Client: How can a nanobody hold a mostly helical patch where greasy side chains lie beside charged ones? The target is a DUF4911 domain-containing protein from the Cyanobacteriota/Melainabacteria group.

Target sequence: MDSFEVFLRVRKEDIVFICPYFEAFAGLVAIRTPKPEAGDFATIKLMISPDFKEDFNQLLASLKRKLNFEITEPPQA

Starting nanobody: QLQLVESGGGLVQAGGSMRLSCAASRNDSIMLMGWHRQAPGKQRELVAKIVGGFLVYADSVKGRFTISRDNTKNTVYLQMNSLKVEDTAVYYCAAFDVDEMYYYWGQGTQVTVSS

This is the structural model for those sequences.
Amino acid sequence: MDSFEVFLRVRKEDIVFICPYFEAFAGLVAIRTPKPEAGDFATIKLMISPDFKEDFNQLLASLKRKLNFEITEPPQA
Amino acid sequence: QLQLVESGGGLVQAGGSMRLSCAASRNDSIMLMGWHRQAPGKQRELVAKIVGGFLVYADSVKGRFTISRDNTKNTVYLQMNSLKVEDTAVYYCAAFDVDEMYYYWGQGTQVTVSS
Repeated sequence: MDSFEVFLRVRKEDIVFICPYFEAFAGLVAIRTPKPEAGDFATIKLMISPDFKEDFNQLLASLKRKLNFEITEPPQA
Repeated sequence: QLQLVESGGGLVQAGGSMRLSCAASRNDSIMLMGWHRQAPGKQRELVAKIVGGFLVYADSVKGRFTISRDNTKNTVYLQMNSLKVEDTAVYYCAAFDVDEMYYYWGQGTQVTVSS
């Protein structure tokens, strides 16, 4: 297993900004858009190469300065 | 604001080499620099990008092209070897500013590979 996973709880209105942000880093970060959920929030799954972890944390820090979201635990299968 | 200034394009014979350069006016919050290309009648496609120490290449150029970045000069380079006619395109420098959440593009430079 060559990746680790991060889950974000985001406002649905912010998905239009969050997806392209991480898609710029395709090949290093993979993003999965969630299935529809009720309410104003969605869960986004990110899969990151372990070697990219420090750079990924910088990406998250930059995004946090612009948008409100939280890093959450993986949903139970 | 970010300004990107490309240089190095032109005409080259198949099998030849060419080096493109792109100087950026700053490098703060610019986590990604890279090159895209657009051939006539085709969509713009990624050629190569560099994010810190990580390099990503399109399959069509692996082993032939090398991207590098000199942070002391705020410059990204594309060394193109073993050029093929299908490499003919306008090559665009690109940079992504993570604080602005914005892609910057250069004006493009023509690369023409003749047989």

Consultant: In general, it has to cover nonpolar surface without burying polar groups that lack partners. Every structure and binding outcome discussed here is computed, not measured. Residues are numbered sequentially along each chain, without an antibody numbering scheme. Each variant is compared with the parent sequence, meaning the best design so far.

Client: What does K49->I do in the binder's CDR2?

Consultant: That variant is predicted to bind far more weakly. K49 hydrogen-bonds to the backbone of target A24 and A26, where a helix gives way to a loop. Isoleucine has no side-chain donor, which may explain the loss, but the variant has no reliable modelled pose to inspect.

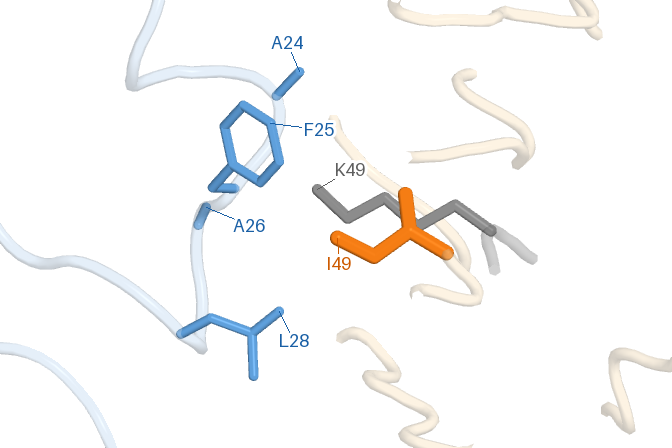
K49->I near target A24, F25, A26 and L28, with the old side chain gray, the new one orange and target residues blue. Here and below, any dashes link polar atoms that lie close in one sampled model; the text follows the consensus of the predictions, so the two can differ.

Client: And M31->I, in CDR1?

Consultant: It is expected to be a weaker binder. M31 lies against target F25, D55, Q58 and L59. The isoleucine variant cannot be placed with confidence, so I can only infer that a shorter, branched side chain spans that stretch less well.

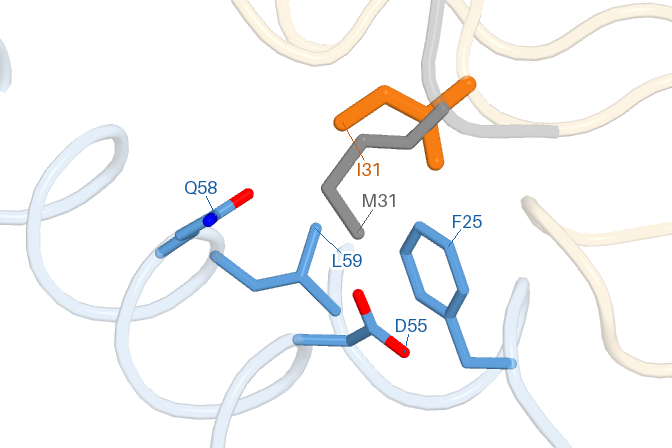
M31->I beside target F25, D55, Q58 and L59.

Client: What about D99->L in CDR3?

Consultant: This one is predicted to bind more weakly. D99 forms a salt bridge with target R65 and a backbone hydrogen bond to target K66. Leucine's placement is uncertain, but it is roughly aspartate's shape without the charge, which points to the salt bridge as the likely loss.

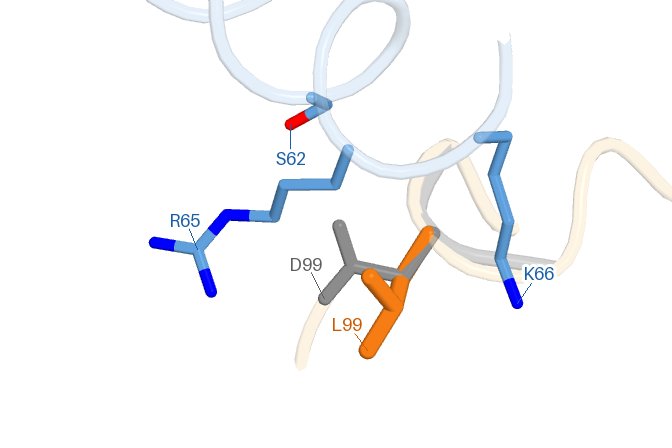
D99->L with target S62, R65 and K66.

Client: How does V98->A fare, next door?

Consultant: A weaker binder is expected. V98 nestles among target Y21, F25, L59 and S62, a largely nonpolar hollow between helices. No dependable pose emerges with alanine, which presumably leaves some of that space empty.

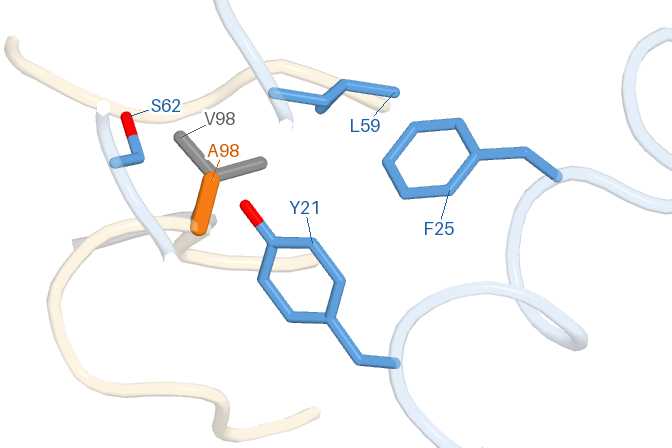
V98->A among target Y21, F25, L59 and S62.

Client: What happens with K49->F?

Consultant: It is expected to be a far weaker binder, and its position on the target is unresolved. Like isoleucine, phenylalanine cannot donate lysine's hydrogen bonds to the backbone of target A24 and A26. Nonpolar bulk seems no substitute for them.

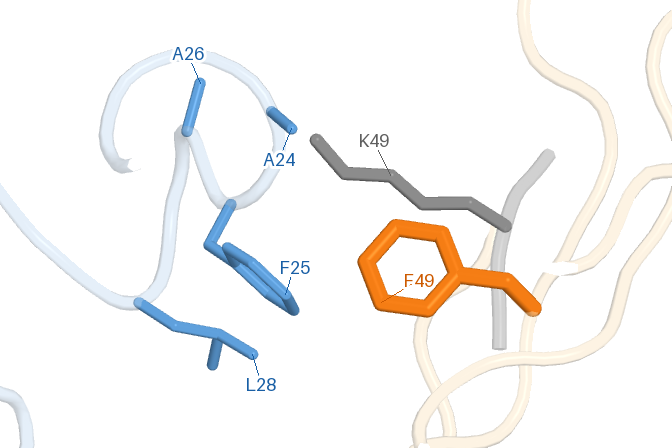
K49->F near target A24, F25, A26 and L28.

Client: And Y103->W, in CDR3?

Consultant: The variant is predicted to bind more tightly, and it becomes the parent sequence. Both tyrosine and tryptophan rest on target A24, so no new partner explains the gain. The broader indole ring may simply cover that small nonpolar residue better.

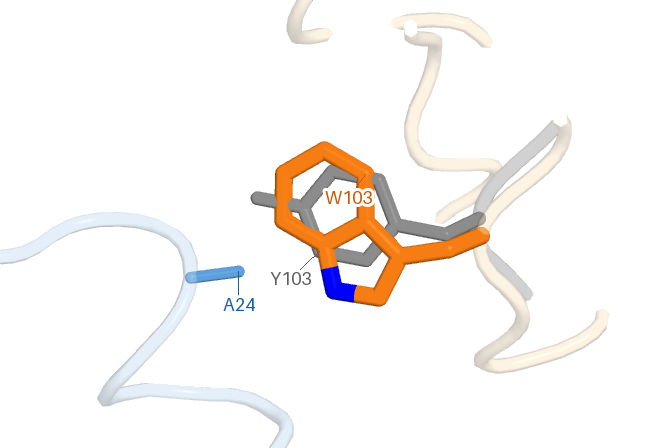
Y103->W beside target A24.

Client: With W103 in place, what does K49->Y/D99->S do?

Consultant: That pair is predicted to bind far more weakly, with no trustworthy pose. In the parent sequence, K49 bonds to the target backbone, while D99 hydrogen-bonds to target S62 and pairs with target R65. Both replacements carry hydroxyls but no charge. Either could be costly, and their shares cannot be separated.

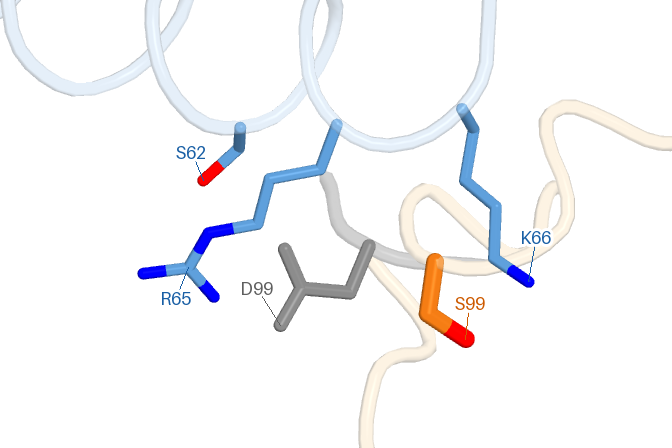
The D99->S edit with target S62, R65 and K66.

Client: What comes of V98->W?

Consultant: A much weaker binder is expected. Valine fits among target Y21, F25, L59 and S62, whereas the tryptophan variant finds no convincing arrangement. Taken with alanine, this suggests a hollow that can be overfilled as well as underfilled.

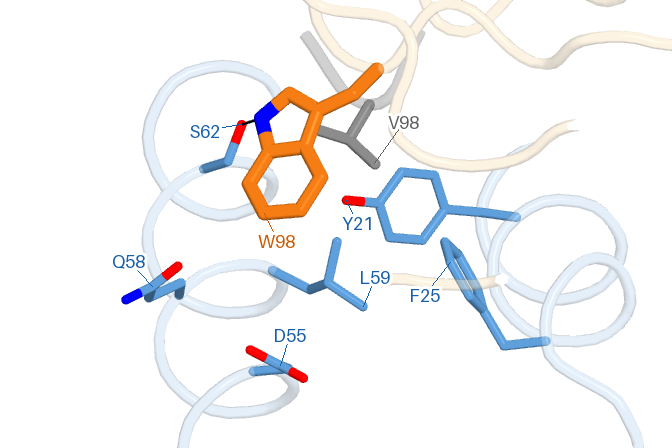
V98->W among target Y21, F25, D55, Q58, L59 and S62.

Client: And D99->W?

Consultant: It is predicted to bind far more weakly. Aspartate's links to target S62 and R65 use a compact carboxylate, which a large neutral ring probably cannot replace. The modelled complex is too uncertain to say what tryptophan touches.

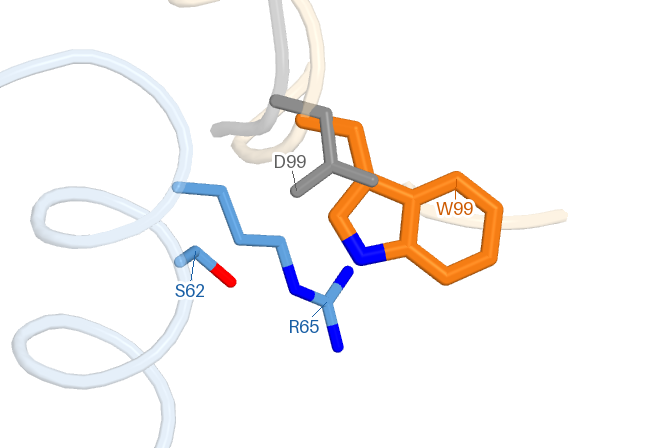
D99->W beside target S62 and R65.

Client: How about D99->Y?

Consultant: This too is expected to be a far weaker binder, again without a settled pose. Tyrosine can hydrogen-bond, but its hydroxyl may reach too far for target S62, and it offers target R65 no negative charge.

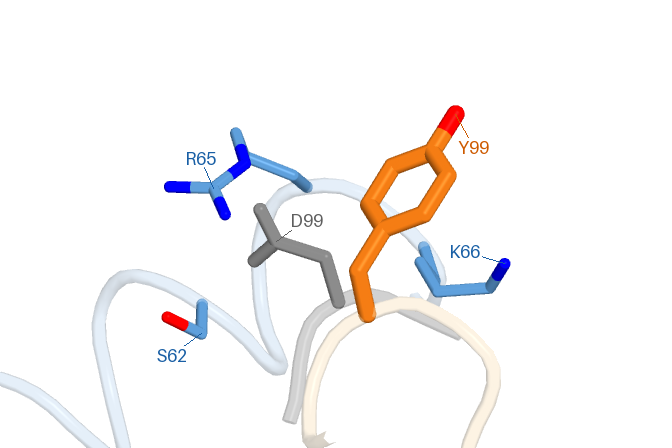
D99->Y with target S62, R65 and K66.

Client: What does F54->H do in CDR2?

Consultant: It is expected to be a stronger binder, so H54 joins W103 in the parent sequence. Histidine keeps phenylalanine's contacts with target L28, D51 and F52 and adds a hydrogen bond to the backbone of D51. The likely advantage is a ring that still lies against nonpolar neighbours while satisfying a polar group.

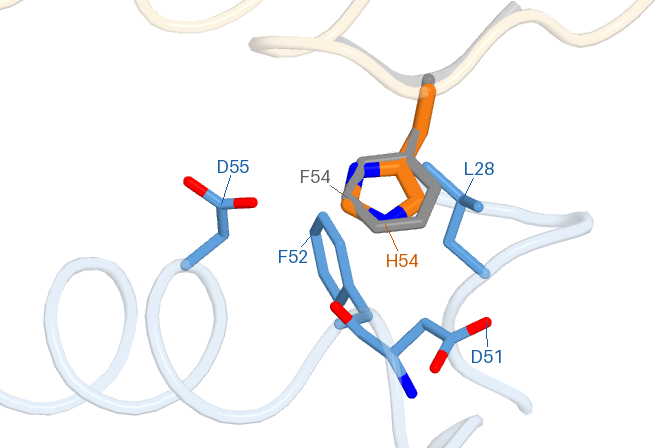
F54->H near target L28, D51, F52 and D55.

Client: And M31->L?

Consultant: That variant is predicted to bind more weakly. Leucine still meets target F25, D55 and L59, but loses methionine's contact with target Q58. As both side chains are hydrophobic, reach and flexibility probably make the difference.

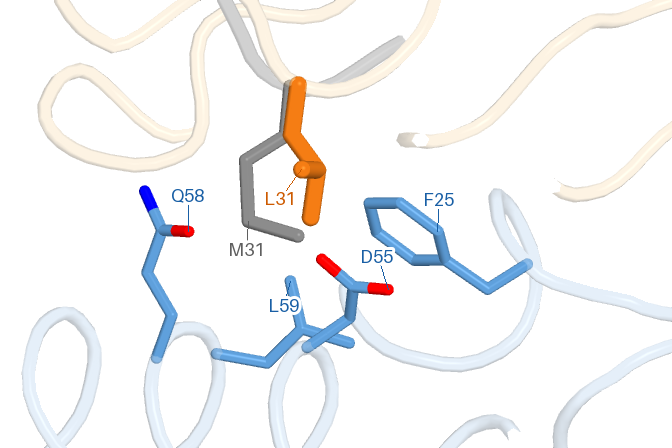
M31->L beside target F25, D55, Q58 and L59.

Client: What about G53->K/V56->L, both in CDR2?

Consultant: This variant is predicted to bind more tightly, and both edits are carried forward. G53 has no consistent target contact, and K53 only grazes target D51. V56 touches target L28, while L56 covers both G27 and L28 in that loop. Wider coverage could help, as could attraction between lysine and aspartate, but neither edit appears alone, so neither can take the credit.

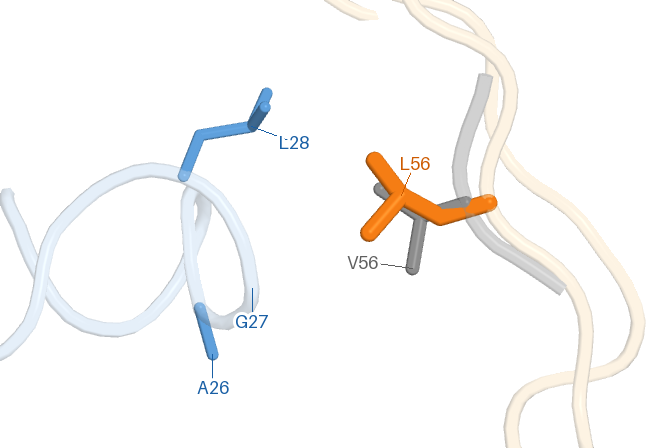
The V56->L edit beside target A26, G27 and L28.

Client: How does L32->F/D99->E fare, in CDR1 and CDR3?

Consultant: A far weaker binder is expected, with no reliable placement. In the parent sequence, L32 sits against target A24 and F25, and D99 engages target S62, R65 and K66. Phenylalanine may crowd its neighbours, or glutamate may hold the charge too far out. The pair does not show whether either is tolerated alone.

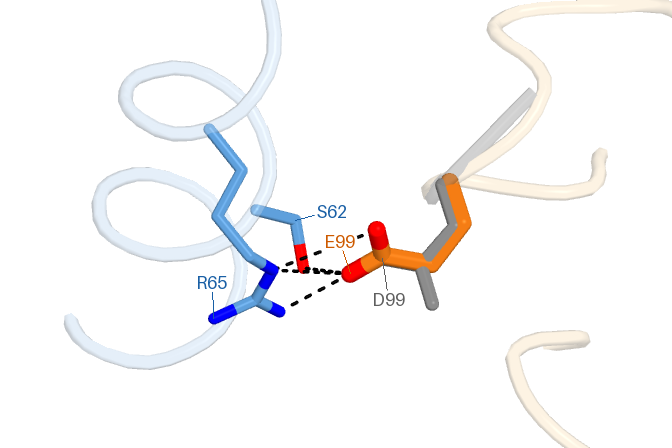
The D99->E edit with target S62 and R65.

Client: What does M31->I do in the present parent sequence?

Consultant: Once again it is predicted to bind more weakly. Isoleucine keeps target F25 and L59 but gives up D55 and Q58. The binder's V98 and D99 also lose their contacts with target S62, suggesting that a change in CDR1 can disturb how CDR3 sits.

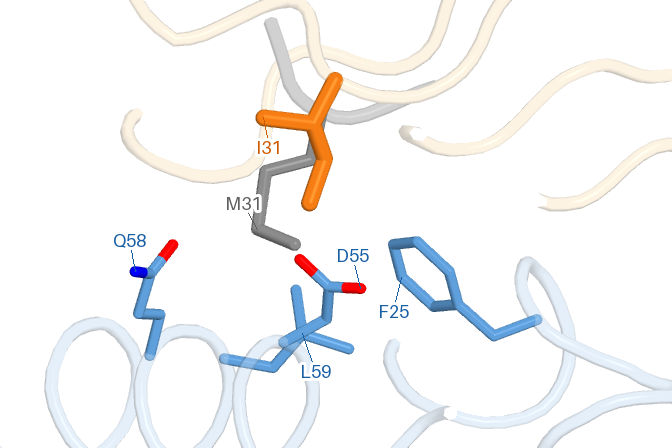
M31->I with target F25, D55, Q58 and L59.

Client: And F96->W, in CDR3?

Consultant: It is expected to be a much weaker binder. Both rings contact target Y21, A24 and F25, so the contacts do not explain the drop. Perhaps the larger ring fits only with strain.

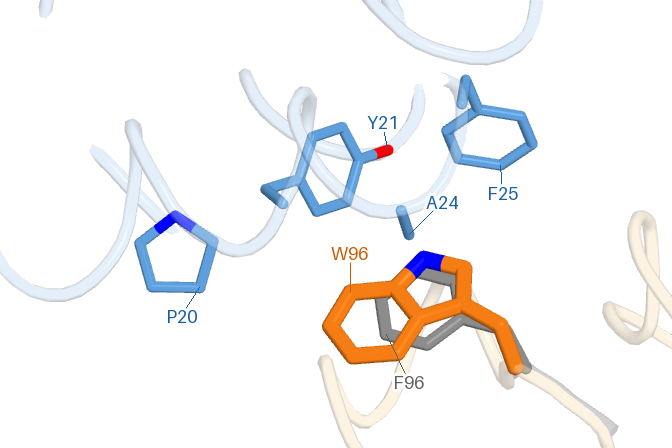
F96->W near target P20, Y21, A24 and F25.

Client: How does D99->Y fare in this parent sequence?

Consultant: The variant is predicted to bind more weakly. Here tyrosine leans on target R65, but the salt bridge is gone, along with the hydrogen bonds to target S62 and K66. A ring against arginine apparently does not repay those losses.

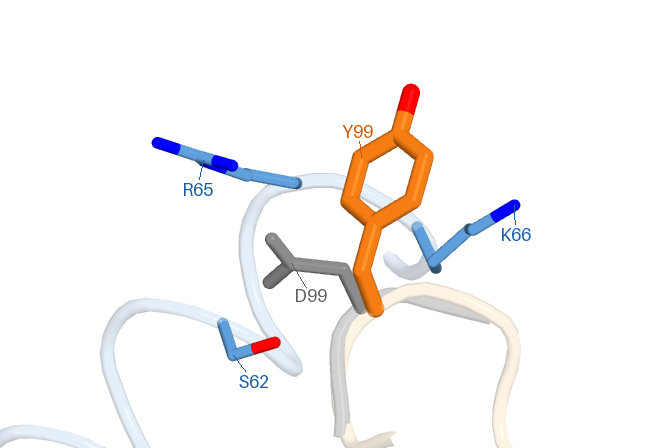
D99->Y beside target S62, R65 and K66.

Client: What about V98->L/M101->E, both in CDR3?

Consultant: A far weaker binder is expected. L98 retains valine's partners, target Y21, F25, L59 and S62. M101 stretches across target F17, Y21, L63 and K66, whereas E101 touches only Y21, and the binder's D99 loses its bond to target S62. Putting a charge on that greasy surface is a plausible cause, though crowding by leucine may contribute too.

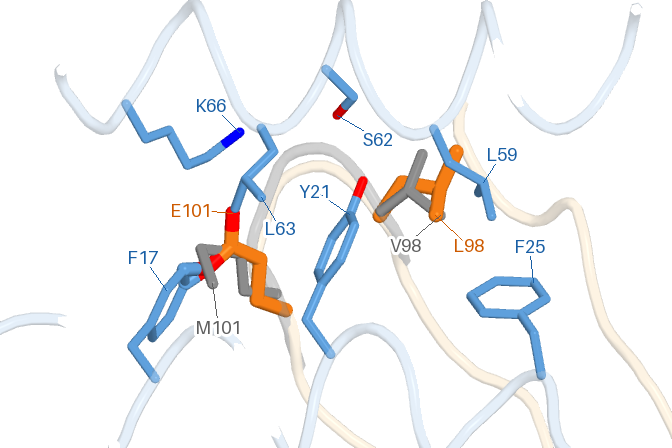
V98->L/M101->E among target F17, Y21, F25, L59, S62, L63 and K66.

Client: And L56->Y, in CDR2?

Consultant: It is predicted to bind far more weakly. Leucine lies against target G27 and L28, while tyrosine keeps no lasting contact with the target. The long, rigid ring probably cannot settle against that loop.

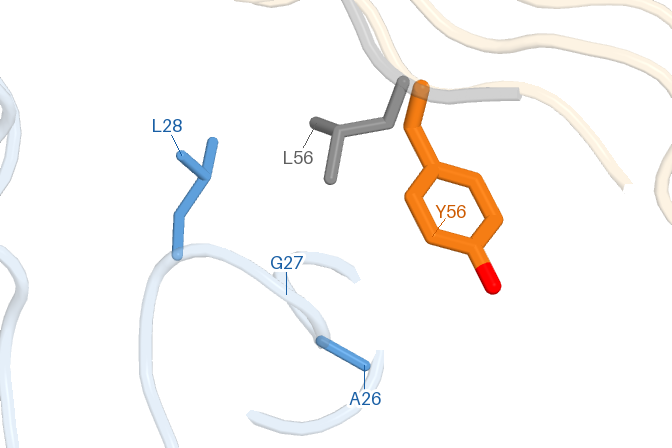
L56->Y near target A26, G27 and L28.

Client: Which design ranks best overall?

Consultant: The one carrying G53->K/F54->H/V56->L/Y103->W. It is expected to be a far stronger binder than the starting nanobody, although confidence in its modelled interface is only moderate.

Its sequence: QLQLVESGGGLVQAGGSMRLSCAASRNDSIMLMGWHRQAPGKQRELVAKIVGKHLLYADSVKGRFTISRDNTKNTVYLQMNSLKVEDTAVYYCAAFDVDEMYWYWGQGTQVTVSS

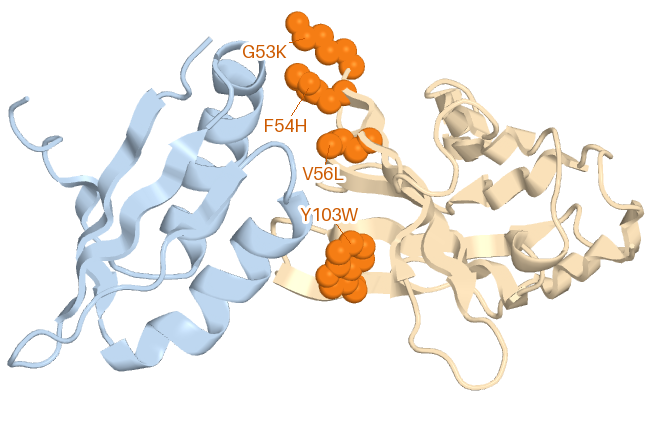
The whole final complex, with the target pale blue, the binder pale orange and side chains that differ from the start as orange spheres.

Client: So what does this target want from a binder?

Consultant: The predictions favor closely fitted nonpolar side chains over target Y21, F25, L28 and L59. On the binder, that means flexible methionine at 31, phenylalanine at 96 and valine at 98. M101 extends the cover toward target F17 and L63, though its only replacement comes in a pair. The binder's L32 and V51 also touch target F25, but no variant isolates their roles.

Around that core, they favor specific polar partners: lysine at 49 for the backbone of target A24 and A26, histidine at 54 for the backbone of target D51, and aspartate at 99 for target S62 and R65. Tryptophan is preferred at binder position 103, and leucine at 56 together with lysine at 53.

They argue against trading the binder's K49 or D99 for nonpolar or aromatic residues, branching the side chain at 31, shrinking the one at 98, or putting bulky rings such as tyrosine at 56 and tryptophan at 96 or 98. On this surface, predicted binding seems to depend more on fit and polar pairing than on added hydrophobic bulk.